The binder, a nanobody, covers a patch of β-strands and neighbouring loops on human RING finger and SPRY domain-containing protein 1 (RSPRY1). This surface mixes aromatic and charged side chains with exposed backbone groups.

Target sequence: LFLKEGRQLTYEKVNLSSIRAMLNSNDVSEYLKISPHGLEARCDASSFESVRCTFCVDAGVWYYEVTVVTSGVMQIGWATRDSKFLNHEGYGIGDDEYSCAYDGCRQLIWYNARSKPHIHPCWKEGDTVGFLLDLNEKQMIFFLNGNQLPPEKQVFSSTVSGFFAAASFMSYQQCEFNFGAKPF

Starting binder sequence: QVQLQESGGGLVQPGSSLRLSCAASGFTFSSYSMHWVRQAPGKGPEWVSSISDSGDSANYATSVKGRFSISRDNPSKTLYLQMNSLRPEDSAVYYCARVEREWGPQTAFDYRGQGTQVTVSS

Predicted starting complex, target first:
């Protein structure tokens, strides 16, 4: 987790030792493959497959990272429990009022099935994408290799519940999550 | 009105090259990343390649990396896909695409043209 103080980033480290922080194989759309360790997901189906992680956060400042394994279309970010996986209709994370997602293939931020461009270059295999949720300031911040975008706030106007890390995958896409087991 | 028109497909032998073009109109072309998607009979759409709005970064599906090259010319509002070392599994209708900013499902890129057929057979 990161908290900016003055001109330097700081973070509040959250102890997750009592919660196995991983992708939730019980909160996943039908055809998404999740690795045995729960940190890697891959779609081999033609549908837009989605997953939430095992932990829900409703206070404080939280941060996780994703390593881009394939550089195609993925929508990665934060979703409440009310976000629905409409995998055969092409809707995933960022496609309703309960979720917001970063798309590094198409250079877009997704909210409520609408997009806006962002200034990061297209992501590449091996890139690290960062996801900050600040529930004190009600903002989400996305990073590509440490470079941040302006905060996103629209999702908080529609949500009153906690958020999960979440992602959606087009065919043949794959990424690996780091919820803090590895240093940021 | 957003319009995309693909061209340059054809019937070729394995190992051949083709260059696809996409003429764009009805939007500020230089403000959008652009994409190639293909669809073979009986299969869902498959992402092929994307290029940033400026054209300075590009990404490729694993199946085409090293063989295909995406480019764009913003003054002429044209997107290109150079396809080298073509294989039978590359046979598909190829679409250039832009994502709808206002609304829509994500599995199809929202704006695409009629497509151009690429058929690779021995």

All structures and effects on binding described here are computed, not measured. Residues are numbered sequentially along each chain, without an antibody numbering scheme.

In the starting model, the binder's framework contributes Trp47 against target Ser71, Gly72 and Cys105, Glu46 against target Tyr172, and a salt bridge from Lys65 to target Glu125. Among the binding loops, CDR1 meets target Arg106, CDR2 lies along target Cys122 and Trp123, and CDR3 spreads over target Phe48, Gly90, Tyr91 and Trp110.

Step 1 changes binder serine 33 to isoleucine, serine 50 to tyrosine and glutamate 100 to asparagine. Ser33 in CDR1 hydrogen-bonds to the backbone of target Arg106, Ser50 in CDR2 grazes target Cys105, and Glu100 in CDR3 has no stable contact. In this variant, predicted binding is weaker than in the running best, which remains the starting design. No reliable bound arrangement emerges, so contacts cannot explain the loss.

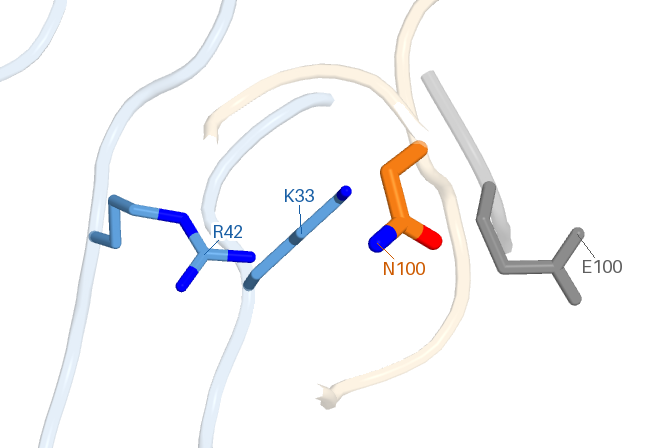
Glutamate 100 to asparagine, with the old binder overlaid on the new pose, the old side chain in gray, the new one in orange, and target Lys33 and Arg42 in blue. Dashes in these pictures mark polar contacts in a single prediction; the discussion ignores those that don't recur across predictions.

Step 2 changes serine 33 to glutamate, isoleucine 51 to glutamine and glutamine 106 to valine. Binder Ser33 bonds to target Arg106, while Ile51 in CDR2 makes no lasting contact. Binder Gln106 in CDR3 rests against target Phe48, Gln75, Asp95 and Trp110, and hydrogen-bonds to target Gly90 and Asp95. Together, the replacements lower predicted affinity. The binder's placement becomes uncertain, and their effects cannot be separated.

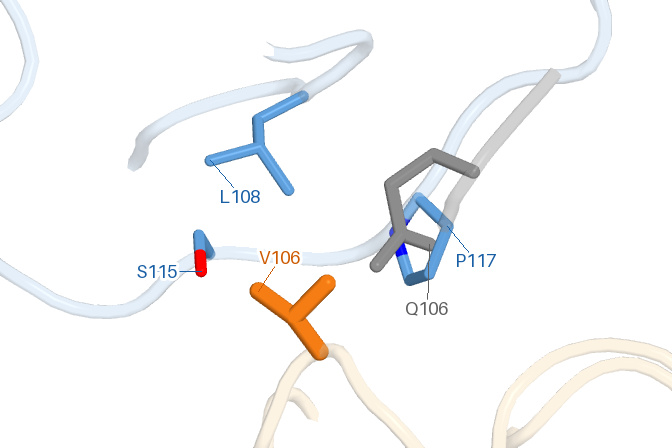
Glutamine 106 to valine, with the old binder overlaid on the new pose beside target Leu108, Ser115 and Pro117.

Step 3 changes serine 33 to aspartate and glutamate 100 to methionine. Of the two old residues, only the serine has a steady partner, target Arg106. The mutant is classed as affinity-reducing in the prediction, again without a dependable structure. All the variants so far replace binder Ser33, which suggests a selective position, although none changes it alone.

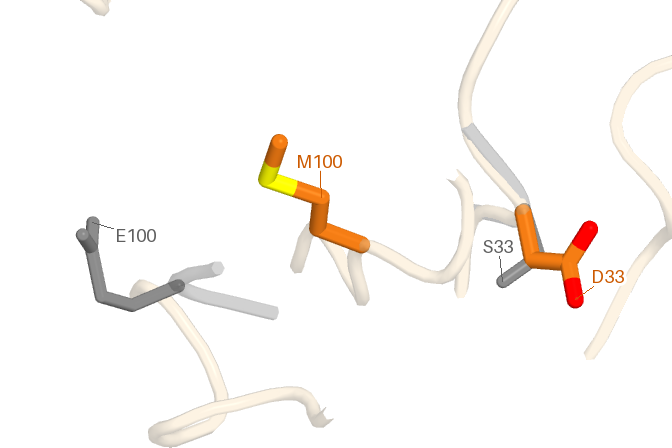
Serine 33 to aspartate and glutamate 100 to methionine, with the old binder overlaid on the new pose and no target residue near enough to draw.

Step 4 changes serine 33 to threonine and, in CDR3, arginine 101 to phenylalanine and threonine 107 to glutamine. Binder Ser33 bonds to target Arg106, Arg101 has no regular partner, and Thr107 lies against target Phe48 and Gly90. With these replacements in place, the binder is predicted to far outperform the running best, and all three are carried forward.

Binder Thr33 hydrogen-bonds to target Gln107, the Phe101 backbone bonds to target Ser115, and binder Gln107 only brushes target Gly90. Elsewhere, binder His35 gains target Cys105 and Ser57 bonds to target Lys124, while Val99 loses target Trp110. Threonine retains a small hydroxyl-bearing side chain, and removing arginine may ease repulsion near target Lys116, but the gain belongs to the set.

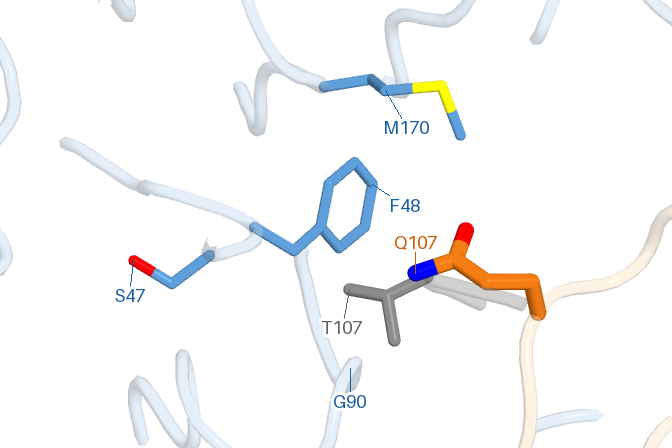
Threonine 107 to glutamine, with target Ser47, Phe48, Gly90 and Met170.

Step 5 changes valine 99 to isoleucine, phenylalanine 101 to arginine and glutamine 107 to threonine. Binder Val99 sits against target Arg106 and Leu108, Phe101 bonds to target Ser115, and Gln107 skims target Gly90. In this variant, the modelled association is far weaker than in the running best, and no trustworthy pose results. Undoing two of the adopted replacements is a plausible cause, though extra bulk at position 99 may contribute.

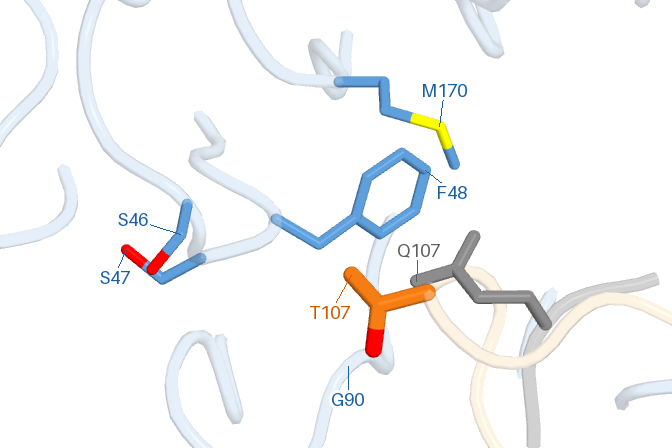
Glutamine 107 to threonine, with target Ser46, Ser47, Phe48, Gly90 and Met170.

Step 6 changes threonine 33 to tyrosine and, in CDR2, serine 57 to tyrosine. The old residues hydrogen-bond to target Gln107 and Lys124, respectively. The effect on this binder is a large fall in predicted affinity. Its position on the target is unresolved, but one or both rings may be too large for sites that hold small polar groups.

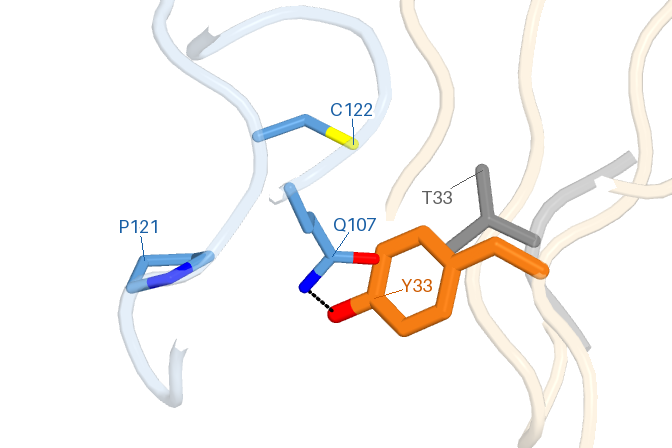
Threonine 33 to tyrosine, with target Gln107, Pro121 and Cys122.

Step 7 changes tryptophan 103 to leucine and phenylalanine 109 to tyrosine, both in CDR3. The tryptophan leans on target Tyr91, and the phenylalanine on target Val73, Arg106 and Met170. The computed classification is roughly affinity-neutral, and the running best stands. Binder Leu103 and Gly104 form backbone bonds with target Ala113, Glu102 bonds to target Ser115, and Phe101 reaches target Lys116. These gains may be offset as binder Tyr109 loses target Met170 and Ser57 loses target Lys124.

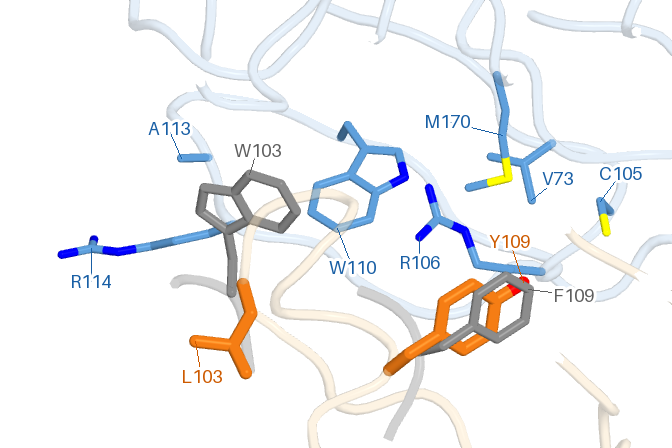
Phenylalanine 109 to tyrosine and tryptophan 103 to leucine, with target Val73, Arg106, Trp110, Ala113 and Met170.

Step 8 changes asparagine 59 to glutamine, phenylalanine 101 to arginine and glutamine 107 to threonine. Binder Asn59 in CDR2 touches target Ser71 and bonds to the backbone of target Trp123, while the other two meet target Ser115 and, lightly, Gly90. With these replacements, the binder is expected to fall far short of the running best, and it has no well-defined placement. The parallel with step 5 suggests that binder Phe101, Gln107 or both matter, although each step includes another change.

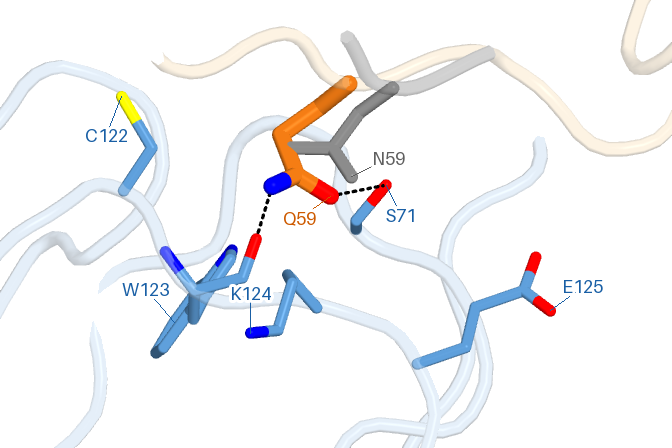
Asparagine 59 to glutamine, with target Ser71, Cys122, Trp123, Lys124 and Glu125.

Step 9 changes only tryptophan 103 to isoleucine, removing the ring that rests on target Tyr91. In this variant, predicted binding is stronger than in the running best, and the replacement is kept. Ile103 makes only glancing contact with target Trp110 and Ala113, which does not explain the gain. A smaller side chain may let CDR3 settle more comfortably.

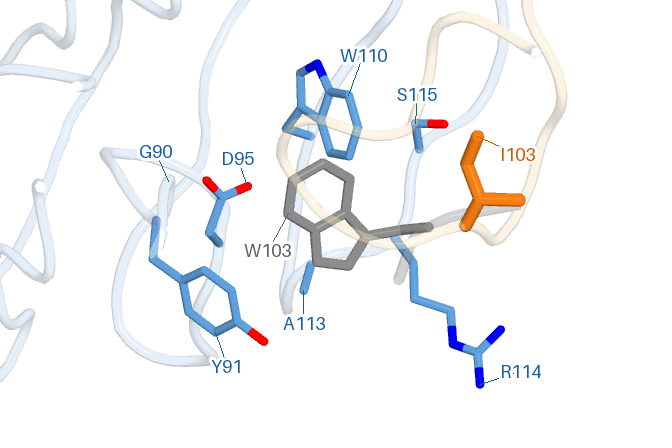
Tryptophan 103 to isoleucine, with target Tyr91, Trp110, Ala113 and their neighbours.

Step 10 changes serine 57 to glutamine, where the serine hydrogen-bonds to target Lys124. This leaves predicted affinity about unchanged and is not adopted. Binder Gln57 bonds instead to the backbone of target Cys122, and Asn59 gains contact with target Lys124. One polar interaction appears to substitute for another.

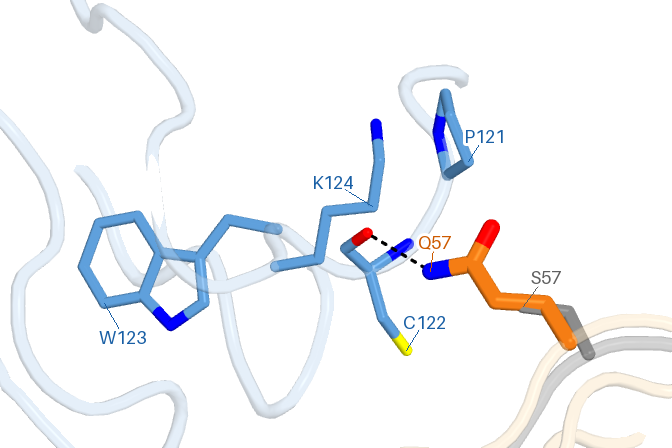
Serine 57 to glutamine, with target Pro121, Cys122, Trp123 and Lys124.

Step 11 changes glutamine 106 to glycine. Despite its broad contacts in the starting design, this glutamine only grazes target Gly90 in the running best. The mutant is predicted to be strongly affinity-enhancing and becomes the running best.

The Gly106 backbone hydrogen-bonds to the backbone of target Gly90 and to target Asp95 and Arg106. Binder Glu102 now lies against target Leu108 and Trp110, and framework Lys43 reaches target Ser46. Glycine lacks a side chain and allows unusual backbone angles, so it probably lets the loop approach closely enough to bond through its main chain.

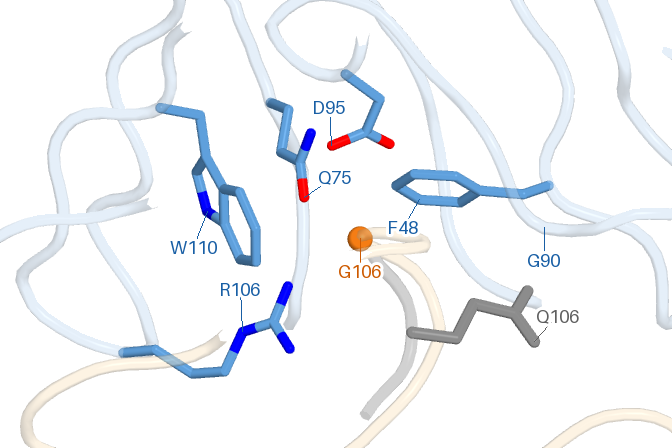
Glutamine 106 to glycine, with target Phe48, Gln75, Gly90, Asp95, Arg106 and Trp110.

Step 12 changes glutamate 102 to threonine and glycine 104 to phenylalanine in CDR3. The glutamate covers target Leu108 and Trp110 and makes backbone bonds with target Ser115, while the glycine pairs with the backbone of target Ala113. With both in place, the binder is predicted to underperform the running best. Thr102 scarcely reaches target Ser115, and Phe104 rests on target Ala113 and Arg114 without the backbone bond. New bonds from binder Ala58 and Asn59 to target Lys124, and from Phe101 to target Ser115, apparently fail to compensate.

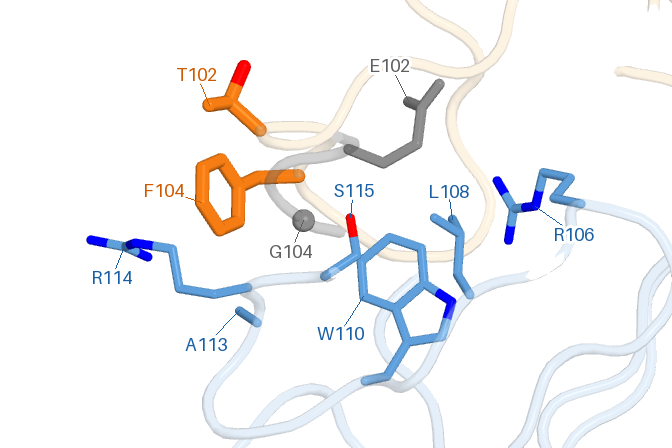
Glutamate 102 to threonine and glycine 104 to phenylalanine, with target Leu108, Trp110, Ala113, Arg114 and Ser115.

Step 13 changes glutamine 107 to alanine and alanine 108 to glutamine. Binder Gln107 now lies against target Phe48 and Gly90 and bonds to the backbones of target Ser46 and Gly90. The backbone of binder Ala108 bonds to target Arg106. In this variant, computed binding is probably weaker than in the running best, which is retained. Most local contacts survive, but the bond to target Ser46 disappears, as does the packing of binder Lys43 on that serine and of Phe101 on target Pro117. These losses could account for a decline.

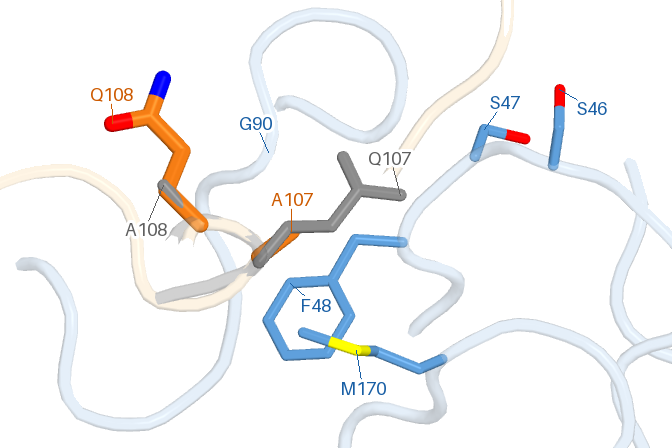
Glutamine 107 to alanine and alanine 108 to glutamine, with target Ser46, Ser47, Phe48, Gly90 and Met170.

Step 14 changes glutamate 100 to tyrosine and glycine 106 to methionine. The glutamate lightly touches target Leu108 and Pro117, and the glycine bonds to target Gly90, Asp95 and Arg106. The pair sharply lowers predicted affinity. Tyr100 merely brushes target Ser115, while Met106 contacts target Phe48, Gly90 and Met170 without the glycine's hydrogen bonds. Binder Glu102 also leaves target Leu108 and Trp110, although Phe101 picks up the leucine and CDR2 gains bonds to target Lys124. In line with step 11, a long side chain at 106 probably holds the loop away, though the tyrosine may share responsibility.

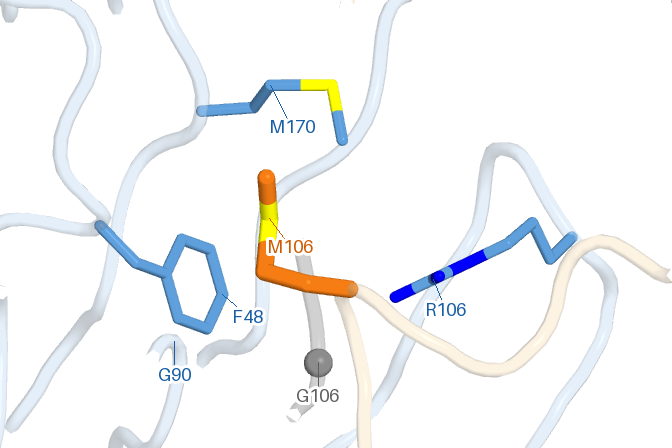
Glycine 106 to methionine, with the old binder overlaid on the new pose beside target Phe48, Gly90, Arg106 and Met170.

The best design overall comes from step 11 and combines Thr33, Phe101, Ile103, Gly106 and Gln107. It is predicted to bind far better than the starting design, with a confidently modelled interface.

Final binder sequence: QVQLQESGGGLVQPGSSLRLSCAASGFTFSSYTMHWVRQAPGKGPEWVSSISDSGDSANYATSVKGRFSISRDNPSKTLYLQMNSLRPEDSAVYYCARVEFEIGPGQAFDYRGQGTQVTVSS

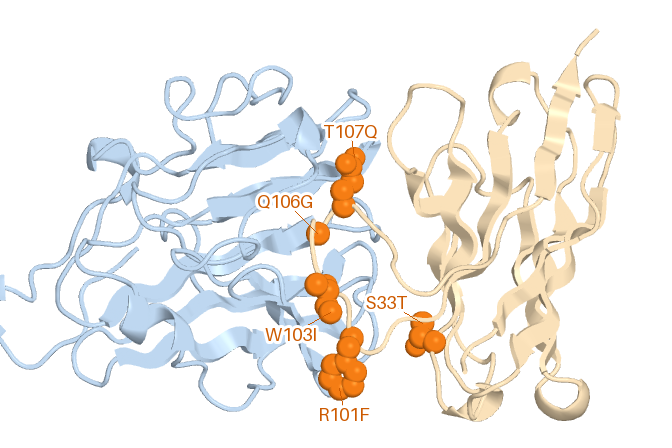
The whole final complex, with the target in pale blue, the binder in pale orange and the side chains that differ from the start as orange spheres.

The predictions favor a binder whose CDR3 bonds to this target through its backbone: Glu102 to target Ser115, Gly104 to target Ala113, Gly106 and Gln107 to target Gly90, and Ala108 to target Arg106. Single replacements give the clearest support to glycine at binder position 106 and isoleucine over tryptophan at 103. Grouped replacements point to a small hydroxyl side chain at 33, phenylalanine over arginine at 101, and glutamine at 107. Around these, binder His35, Trp47, Val99, Pro105 and Phe109 supply ring and aliphatic packing, Asn59 an amide hydrogen bond, and Lys65 a positive charge opposite target Glu125.

The predictions disfavor bulky side chains at binder positions 104 and 106, shortening Glu102 or probably Gln107, and acidic or larger hydrophobic residues at 33, although most of this evidence comes from combined changes. On this surface, added side-chain packing is not expected to repay the loss of close backbone contact.